The target is the C-terminal domain of an Activator of Hsp90 ATPase homologue 1/2-like protein from Bacteroidota: MESKIFVQAQMLIRKPIHEVFEAFINPEITTNFWFTKSTGKLEEGKTIVWEWEMYNAKSEVKTLQIIPDQLIRTEWGLFSNNVDYEFKEMEKGTLVIIKSYGYSEKGDELLSVINDNTGGFTTVLDGCKAYLEHGINLRLIEDKFPQK

The starting design is a 73-residue minibinder: MRLREAVELAQSYLEFRGVYMDSEGALRVLRSRNPSLRDEDVEISEAEVLRLVRSFMRQVIGGPPYSEPEEEQ

Backbone model:
Amino acid sequence: MESKIFVQAQMLIRKPIHEVFEAFINPEITTNFWFTKSTGKLEEGKTIVWEWEMYNAKSEVKTLQIIPDQLIRTEWGLFSNNVDYEFKEMEKGTLVIIKSYGYSEKGDELLSVINDNTGGFTTVLDGCKAYLEHGINLRLIEDKFPQK
Amino acid sequence: MRLREAVELAQSYLEFRGVYMDSEGALRVLRSRNPSLRDEDVEISEAEVLRLVRSFMRQVIGGPPYSEPEEEQ
């Protein structure tokens, strides 16, 4: 086993694989559980801007690869790690696996990054599950860093 | 450091990594663990500012967006 550090979060979402995959591609859907605004759909080779309006924050995201209903691979900057979204058909729905790797941080900083990324990706998956299965926006992202 | 310095540091940390956030957003992040934080009454350490803003970036955004390679120091 290589000693390379990675983060993995996964969740069964009880919906067909095309619907679950589309939820991460199409901001009409994603904005109900993660970011609140986007300049477009994820498309291979393109950079778009995601916005979290409740935090007045925005960030660019570059998509390196899309394999329909299987994989979304993204790239994150100079201090960068890759983030892959994998989709696997299961008897009762779709298993979504978010894998983050290529961390440059070290020591206690790396431990903190791993802890935060694991929690963050799990939150995104929980929000996605609530929305797709039950039509509910739990406001999980907004409540991570609440107003006083 | 004082609140104004803390907000500026948080914004600079994020901006260097391609994440843009205005002062209102930065203040929200800093106050999420320090709800009574005020400019004149409470100080916050540099280490705590960096911990909070890093936590925000990794929990909400997922990771730093693409940015230019950093020059050798």

The site combines the target's aromatic Trp34, Trp52, Tyr55, Trp76 and Phe145, a strand around Asn56, and a helix bearing Glu109, Asp116 and Asn117. The binder meets it mainly through its second and third helices and neighbouring loops. Every structure and every effect on binding here comes from computation, not experiment. Each candidate is compared with the incumbent, the best design so far.

Q: The binder's Ile61, in helix 3, packs against target Trp52 and Trp76, and Gly62 just beyond makes a backbone hydrogen bond to Asn117. How would binding shift with Ile61Tyr + Gly62Val?

A: It is predicted to weaken greatly. Tyr61 keeps both tryptophans and hydrogen-bonds to target Ser59, while Val62 meets Trp34, Gly120, Phe121 and Val124. But the binder shifts, and its Arg58 loses several polar contacts, suggesting too little room for the added bulk.

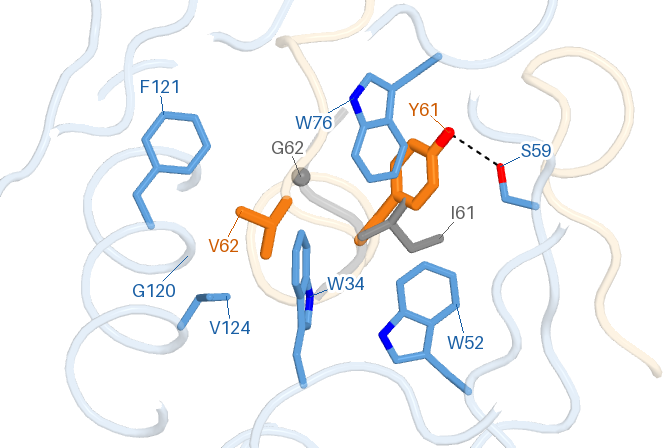
Ile61Tyr + Gly62Val near target Trp34, Trp52 and Trp76, with old side chains gray, new ones orange and target residues blue. Here and below, any dashes link polar atoms that lie close in one sampled model; the text counts only contacts that most of the models share.

Q: In a binder loop, Val19 grazes target Lys58 and Ser59, and Tyr20 packs on Lys58, pairing backbones with it. Rank Val19Phe + Tyr20Lys against the incumbent: which binds more strongly?

A: The incumbent, by a wide predicted margin. The candidate finds no reliable placement. A lysine beside target Lys58 may be repelled, or the phenylalanine may crowd the strand.

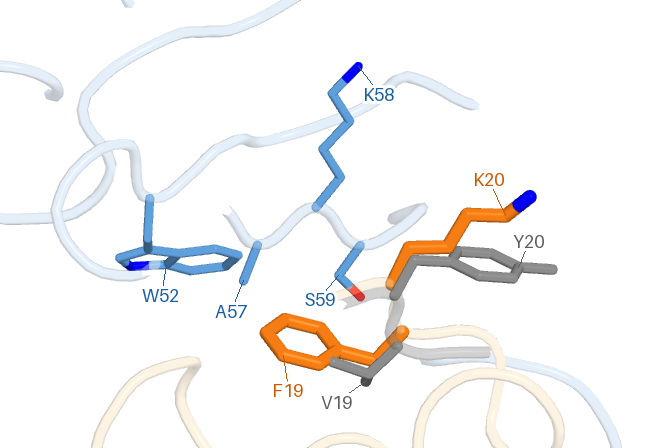
Val19Phe + Tyr20Lys beside target Ala57, Lys58 and Ser59.

Q: The binder's Arg28, in helix 2, hydrogen-bonds to the target backbone at Met54, Glu142 and Phe145 and packs on Tyr55 and Gln147. Its loop residue Tyr66 rests on Gly77. Does Arg28Trp + Tyr66Phe sacrifice binding strength?

A: Yes, heavily in the model, which cannot dock it convincingly. Arginine's fan of hydrogen-bond donors suits backbone carbonyls, and tryptophan probably cannot replace it.

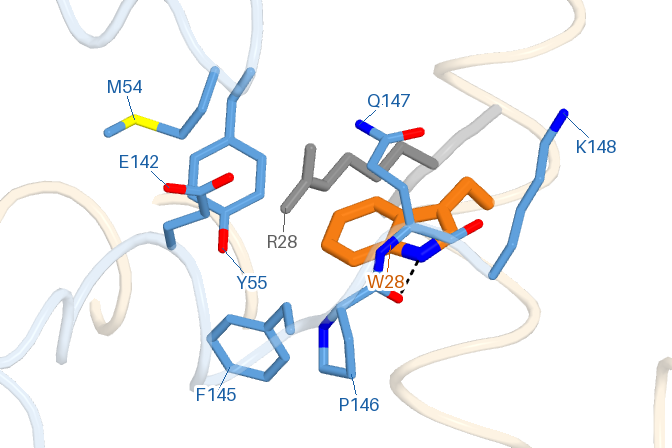
Arg28Trp near target Met54, Tyr55, Glu142 and Phe145.

Q: The binder's Arg54, in helix 3, forms a salt bridge with target Glu109. Its loop residue Pro65 packs on Ser59, Glu60 and Trp76 and pairs backbones with Gly77. Could Arg54Asn + Pro65Trp cost some grip?

A: No, the predicted grip stays about the same. Asn54 only brushes Asp116, and Trp65 finds no lasting partner. Binder Pro64 now packs on Trp76 and Arg58 bridges to Asp116, which may compensate.

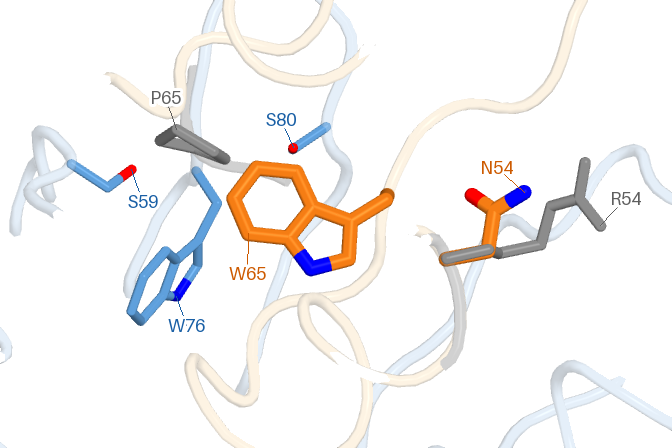
Arg54Asn + Pro65Trp with target Ser59, Trp76 and Ser80, the earlier binder overlaid on the candidate's pose.

Q: The binder's Phe56, in helix 3, packs against target Tyr55 and Phe145, while its loop residue Glu68 skims Leu78. How would binding shift with Phe56Tyr + Glu68Asp?

A: It would likely weaken sharply, as no dependable pose emerges. A hydroxyl may fit poorly in that aromatic contact, though the shorter acid could contribute.

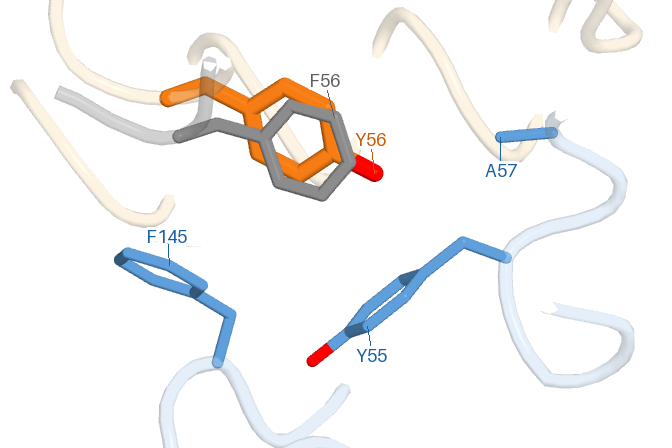
Phe56Tyr beside target Tyr55, Ala57 and Phe145.

Q: The binder's loop residue Pro35 grazes target Lys148, and Pro65 lies against Ser59, Glu60, Gly77 and Trp76. Where does Pro35Arg + Pro65Gln rank against the incumbent?

A: They look equivalent in the prediction. Arg35 has no regular partner, and Gln65 lightly touches Asn81 and Glu105. The original Pro65 contacts again seem dispensable.

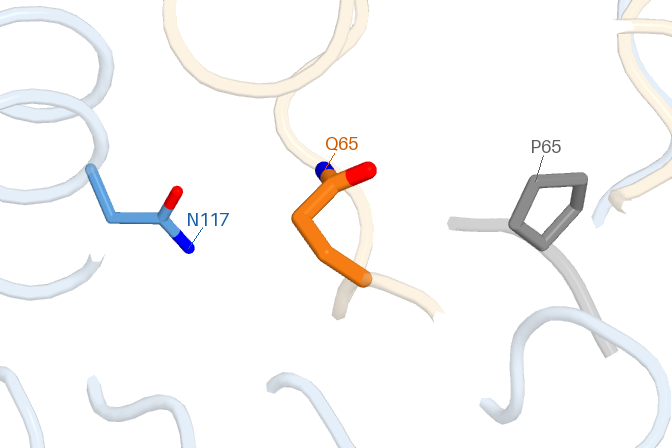
Pro65Gln with target Asn117, the earlier binder overlaid on the candidate's pose.

Q: The binder's Phe16, in helix 1, packs on target Phe79, and Gln59, in helix 3, hydrogen-bonds to Asp116 and Lys144. Does Phe16Tyr + Gln59Phe sacrifice strength?

A: Yes, the computed loss is large. Tyr16 leaves Phe79. Phe59 packs along Asp116, Gly119, Gly120 and Lys144, but its ring cannot supply the hydrogen bonds those charged side chains probably need. Either mutation could be responsible.

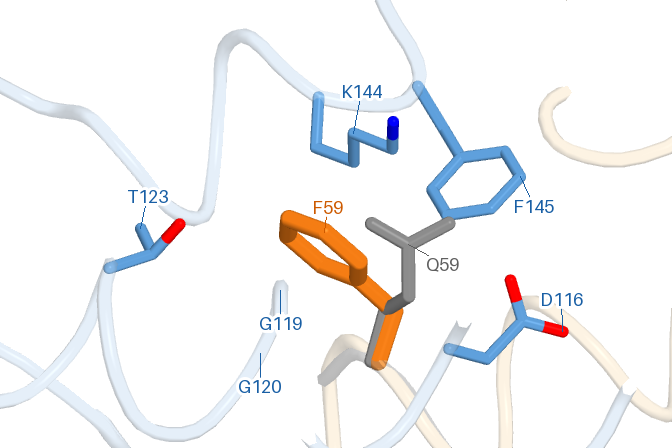
Gln59Phe among target Asp116, Gly119, Gly120 and Lys144.

Q: The binder's Phe56 sits against target Tyr55 and Phe145, and its loop residue Pro69 against Leu78. Could Phe56Leu + Pro69Gly cost some grip?

A: Yes, the modelled grip loosens. Leu56 keeps both aromatic partners, Gly69 lets go of Leu78, and binder Ser55 loses its hydrogen bond to Asp116. Leucine may fill the space less well, and glycine may slacken the tail.

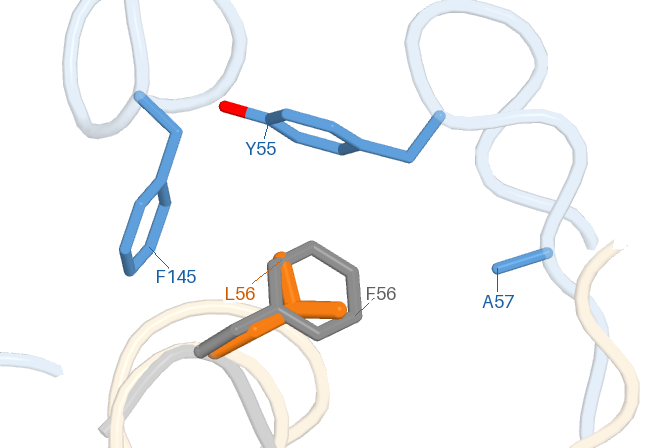
Phe56Leu beside target Tyr55, Ala57 and Phe145.

Q: On binder helix 3, Arg54 pairs with target Glu109, and Gln59 links Asp116 and Lys144. How would binding shift with Arg54Tyr + Gln59Ser?

A: It is expected to weaken greatly, with no credible pose. Losing Arg54 was tolerated earlier, so suspicion falls on serine's short reach, although tyrosine's bulk could also matter.

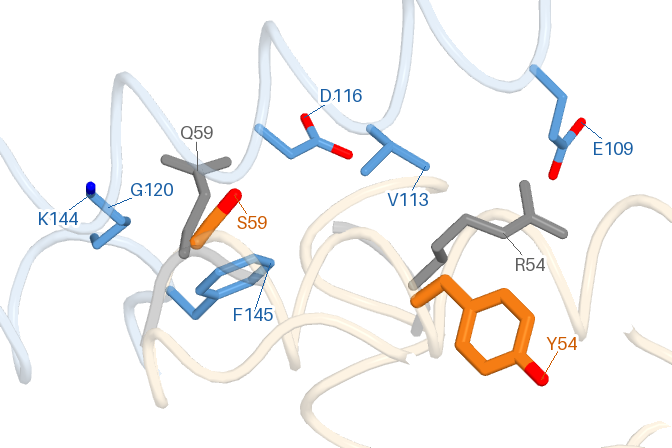
Arg54Tyr + Gln59Ser near target Glu109, Asp116 and Lys144.

Q: In the binder's tail, Gly63 just reaches target Trp76, and Tyr66 rests on Gly77. Rank Gly63Gln + Tyr66Ala against the incumbent: which binds more strongly?

A: The candidate is predicted stronger and becomes the incumbent. Gln63 makes a backbone hydrogen bond to Asn117, while Ala66 lies lightly near Phe79, Ser104 and Glu105. Binder Pro64 packs on Trp76 and Val83, and Arg58 trades Glu105 for Asp116. The tail appears to settle along a better path, though neither mutation can claim sole credit.

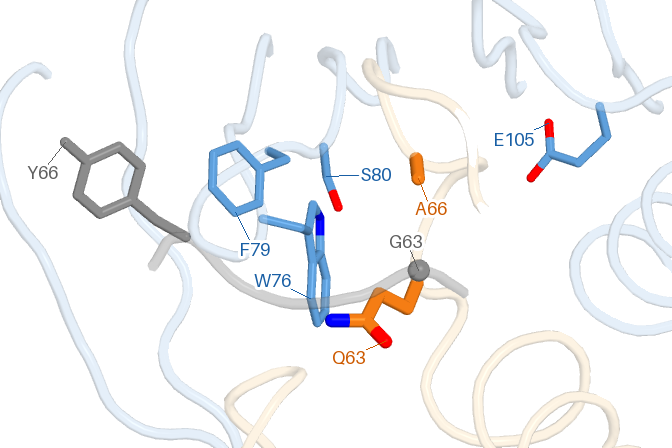
Gly63Gln + Tyr66Ala near target Trp76, Phe79, Ser80 and Glu105, the earlier binder overlaid on the candidate's pose.

Q: In this tail, binder Pro64 packs on target Trp76, Asn81 and Val83, and Glu68 on Phe79. Does Pro64Leu + Glu68Thr sacrifice strength?

A: Yes, predicted strength falls. Leu64 retains only a backbone hydrogen bond to Asn81, Thr68 disengages, and binder Pro65 leaves Tyr103 and Val113. Proline's rigidity may have held the tail in place, and threonine may be too short for Phe79.

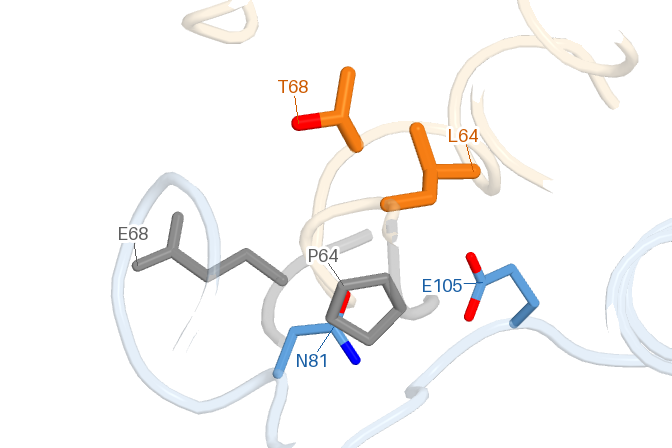
Pro64Leu + Glu68Thr near target Asn81 and Glu105, the earlier binder overlaid on the candidate's pose.

Q: The binder's Glu24, in helix 2, grazes target Asn56, and Glu68 packs on Phe79. Could Glu24Ala + Glu68Gln cost some grip?

A: No, the predicted grip tightens, and both mutations join the incumbent. Ala24 still grazes Asn56. Gln68 keeps Phe79 and adds a backbone hydrogen bond to Ser104. Binder Pro65 and Ala66 gain backbone bonds to Asn81, and Arg17 bonds to Ser80. Shedding negative charge may suit this acidic target, with glutamine preserving glutamate's reach.

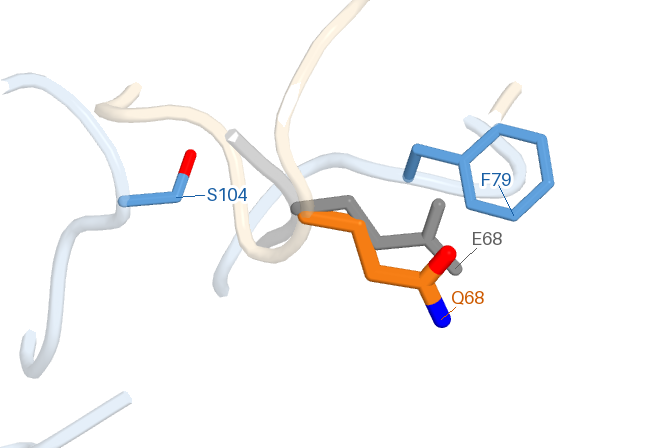
Glu68Gln beside target Phe79 and Ser104.

Q: The binder's Arg28 still bonds to the target backbone at Met54, Glu142 and Phe145, while its loop residue Asp39 has no stable contact. How would binding shift with Arg28Phe + Asp39Thr?

A: It would probably weaken greatly. Phe28 keeps the packing on Tyr55 and Gln147 but none of the hydrogen bonds. Since Thr39 also stays clear of the target, those bonds are the likeliest explanation.

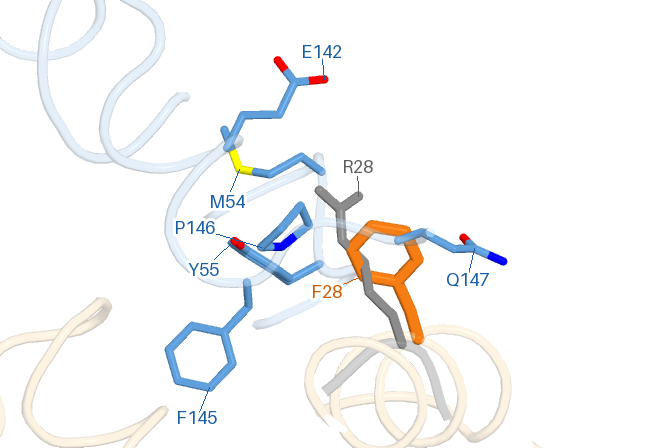
Arg28Phe near target Met54, Tyr55, Glu142 and Phe145.

Q: The binder's loop residue Gly18 skims target Lys58, Ser59 and Glu60. Its Val60, in helix 3, packs on Trp52, Tyr55 and Phe145, with a backbone bond to Trp34. Where does Gly18Arg + Val60Ile rank?

A: Far below the incumbent in predicted strength. Arg18 gains a salt bridge to Glu60, and Ile60 additionally reaches Ile141 and Lys144. Yet binder Arg17 loses Ser80, and Arg58 loses its bridges to Glu109 and Asp116 while gaining one to Glu105. Either larger residue may strain the fit.

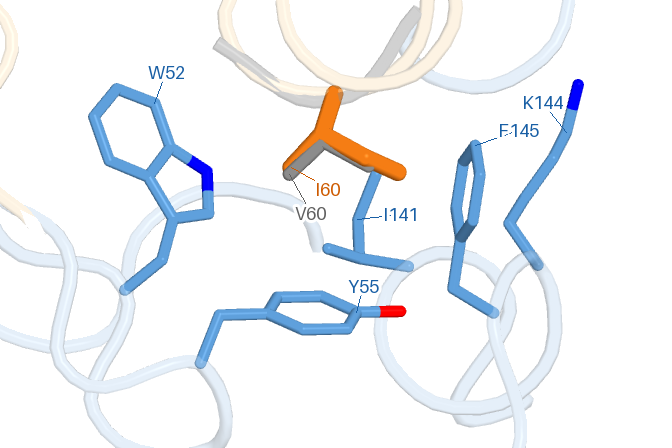
Val60Ile among target Trp52, Tyr55, Ile141, Lys144 and Phe145.

Q: The binder's loop residue Asp22 hydrogen-bonds to target Asn56 through both backbone and side chain, and Ser32, in helix 2, packs on Phe145. Does Asp22Thr + Ser32Phe sacrifice strength?

A: Yes, by a large computed margin. Thr22 keeps the backbone pairing but drops the side-chain bond, a plausible cost. Phe32 extends to Pro146, while binder Arg17, Arg58 and Gln63 lose polar contacts.

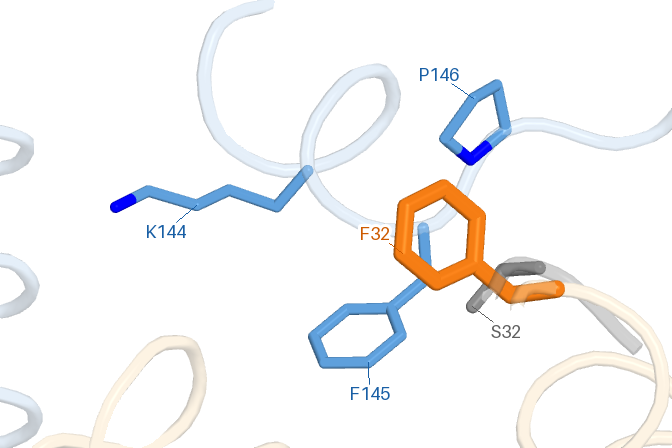
Ser32Phe beside target Lys144, Phe145 and Pro146.

Q: The binder's Arg28 ties into the target backbone around Tyr55 and Phe145, and Ile61 packs on Trp52 and Trp76. Could Arg28Phe + Ile61Gly cost some grip?

A: Yes, the modelled grip loosens greatly and the binder shifts. Phe28 again packs without hydrogen bonding, Gly61 hardly touches its surroundings, and binder Asp22 loses its backbone pairing with Asn56. Both an anchor and a hydrophobic plug appear to be gone, so their costs cannot be separated.

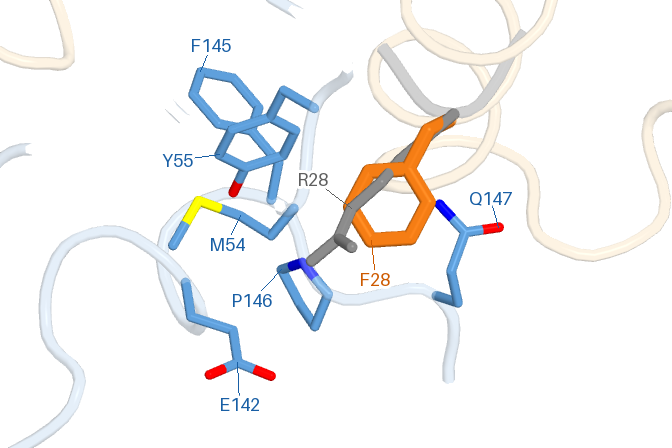
Arg28Phe near target Met54, Tyr55, Phe145 and Gln147.

Q: The binder's Ser32 and Val60 both touch target Phe145, with Val60 also against Trp52 and Tyr55. How would binding shift with Ser32Phe + Val60Ile?

A: It would likely weaken. Phe32 adds Pro146 and Ile60 adds Ile141 and Lys144, but binder Arg17 and Pro64 lose Ser80, and Ala66 loses its bond to Asn81. Extra bulk around Phe145 may unseat contacts farther away.

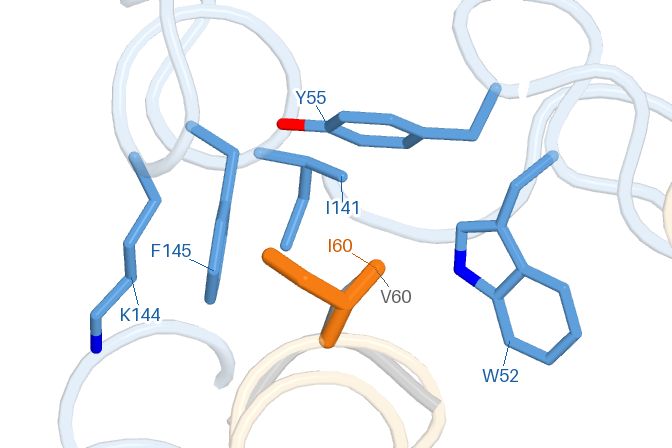
Val60Ile among target Trp52, Tyr55, Ile141, Lys144 and Phe145.

The best design carries Glu24Ala + Gly63Gln + Tyr66Ala + Glu68Gln and is predicted to bind far better than the start, with a confidently modelled interface: MRLREAVELAQSYLEFRGVYMDSAGALRVLRSRNPSLRDEDVEISEAEVLRLVRSFMRQVIGQPPASQPEEEQ

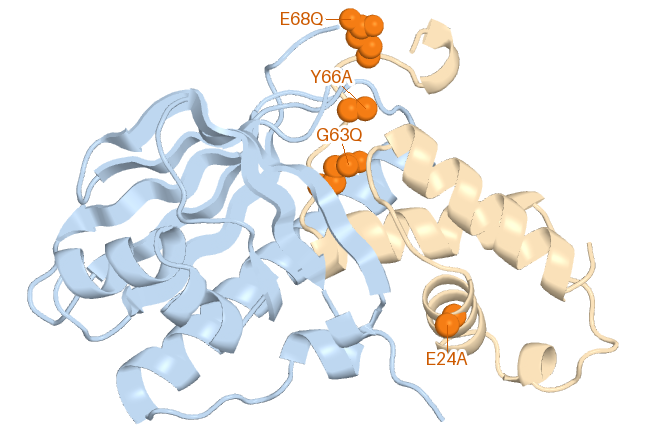
The final complex, with the target pale blue, the binder pale orange and side chains that differ from the start as orange spheres.

What does this target want from a binder? Since mutations came in pairs, each preference is an inference. The predictions favor arginine at binder position 28 to bond with the target's backbone, and snug hydrophobic Phe56, Val60 and Ile61 against its aromatic patch. They favor Gln59 between target Asp116 and Lys144, Arg58 facing the acidic helix, and Tyr20 and Asp22 paired with the strand. In the tail, they favor Gln63, a rigid Pro64, a small Ala66 and a long, neutral Gln68, with backbone bonds to target Asn81 and Ser104. They disfavor aromatic replacements for Arg28, extra bulk at binder positions 32 and 60 to 62, and trading hydrogen bonds for more packing.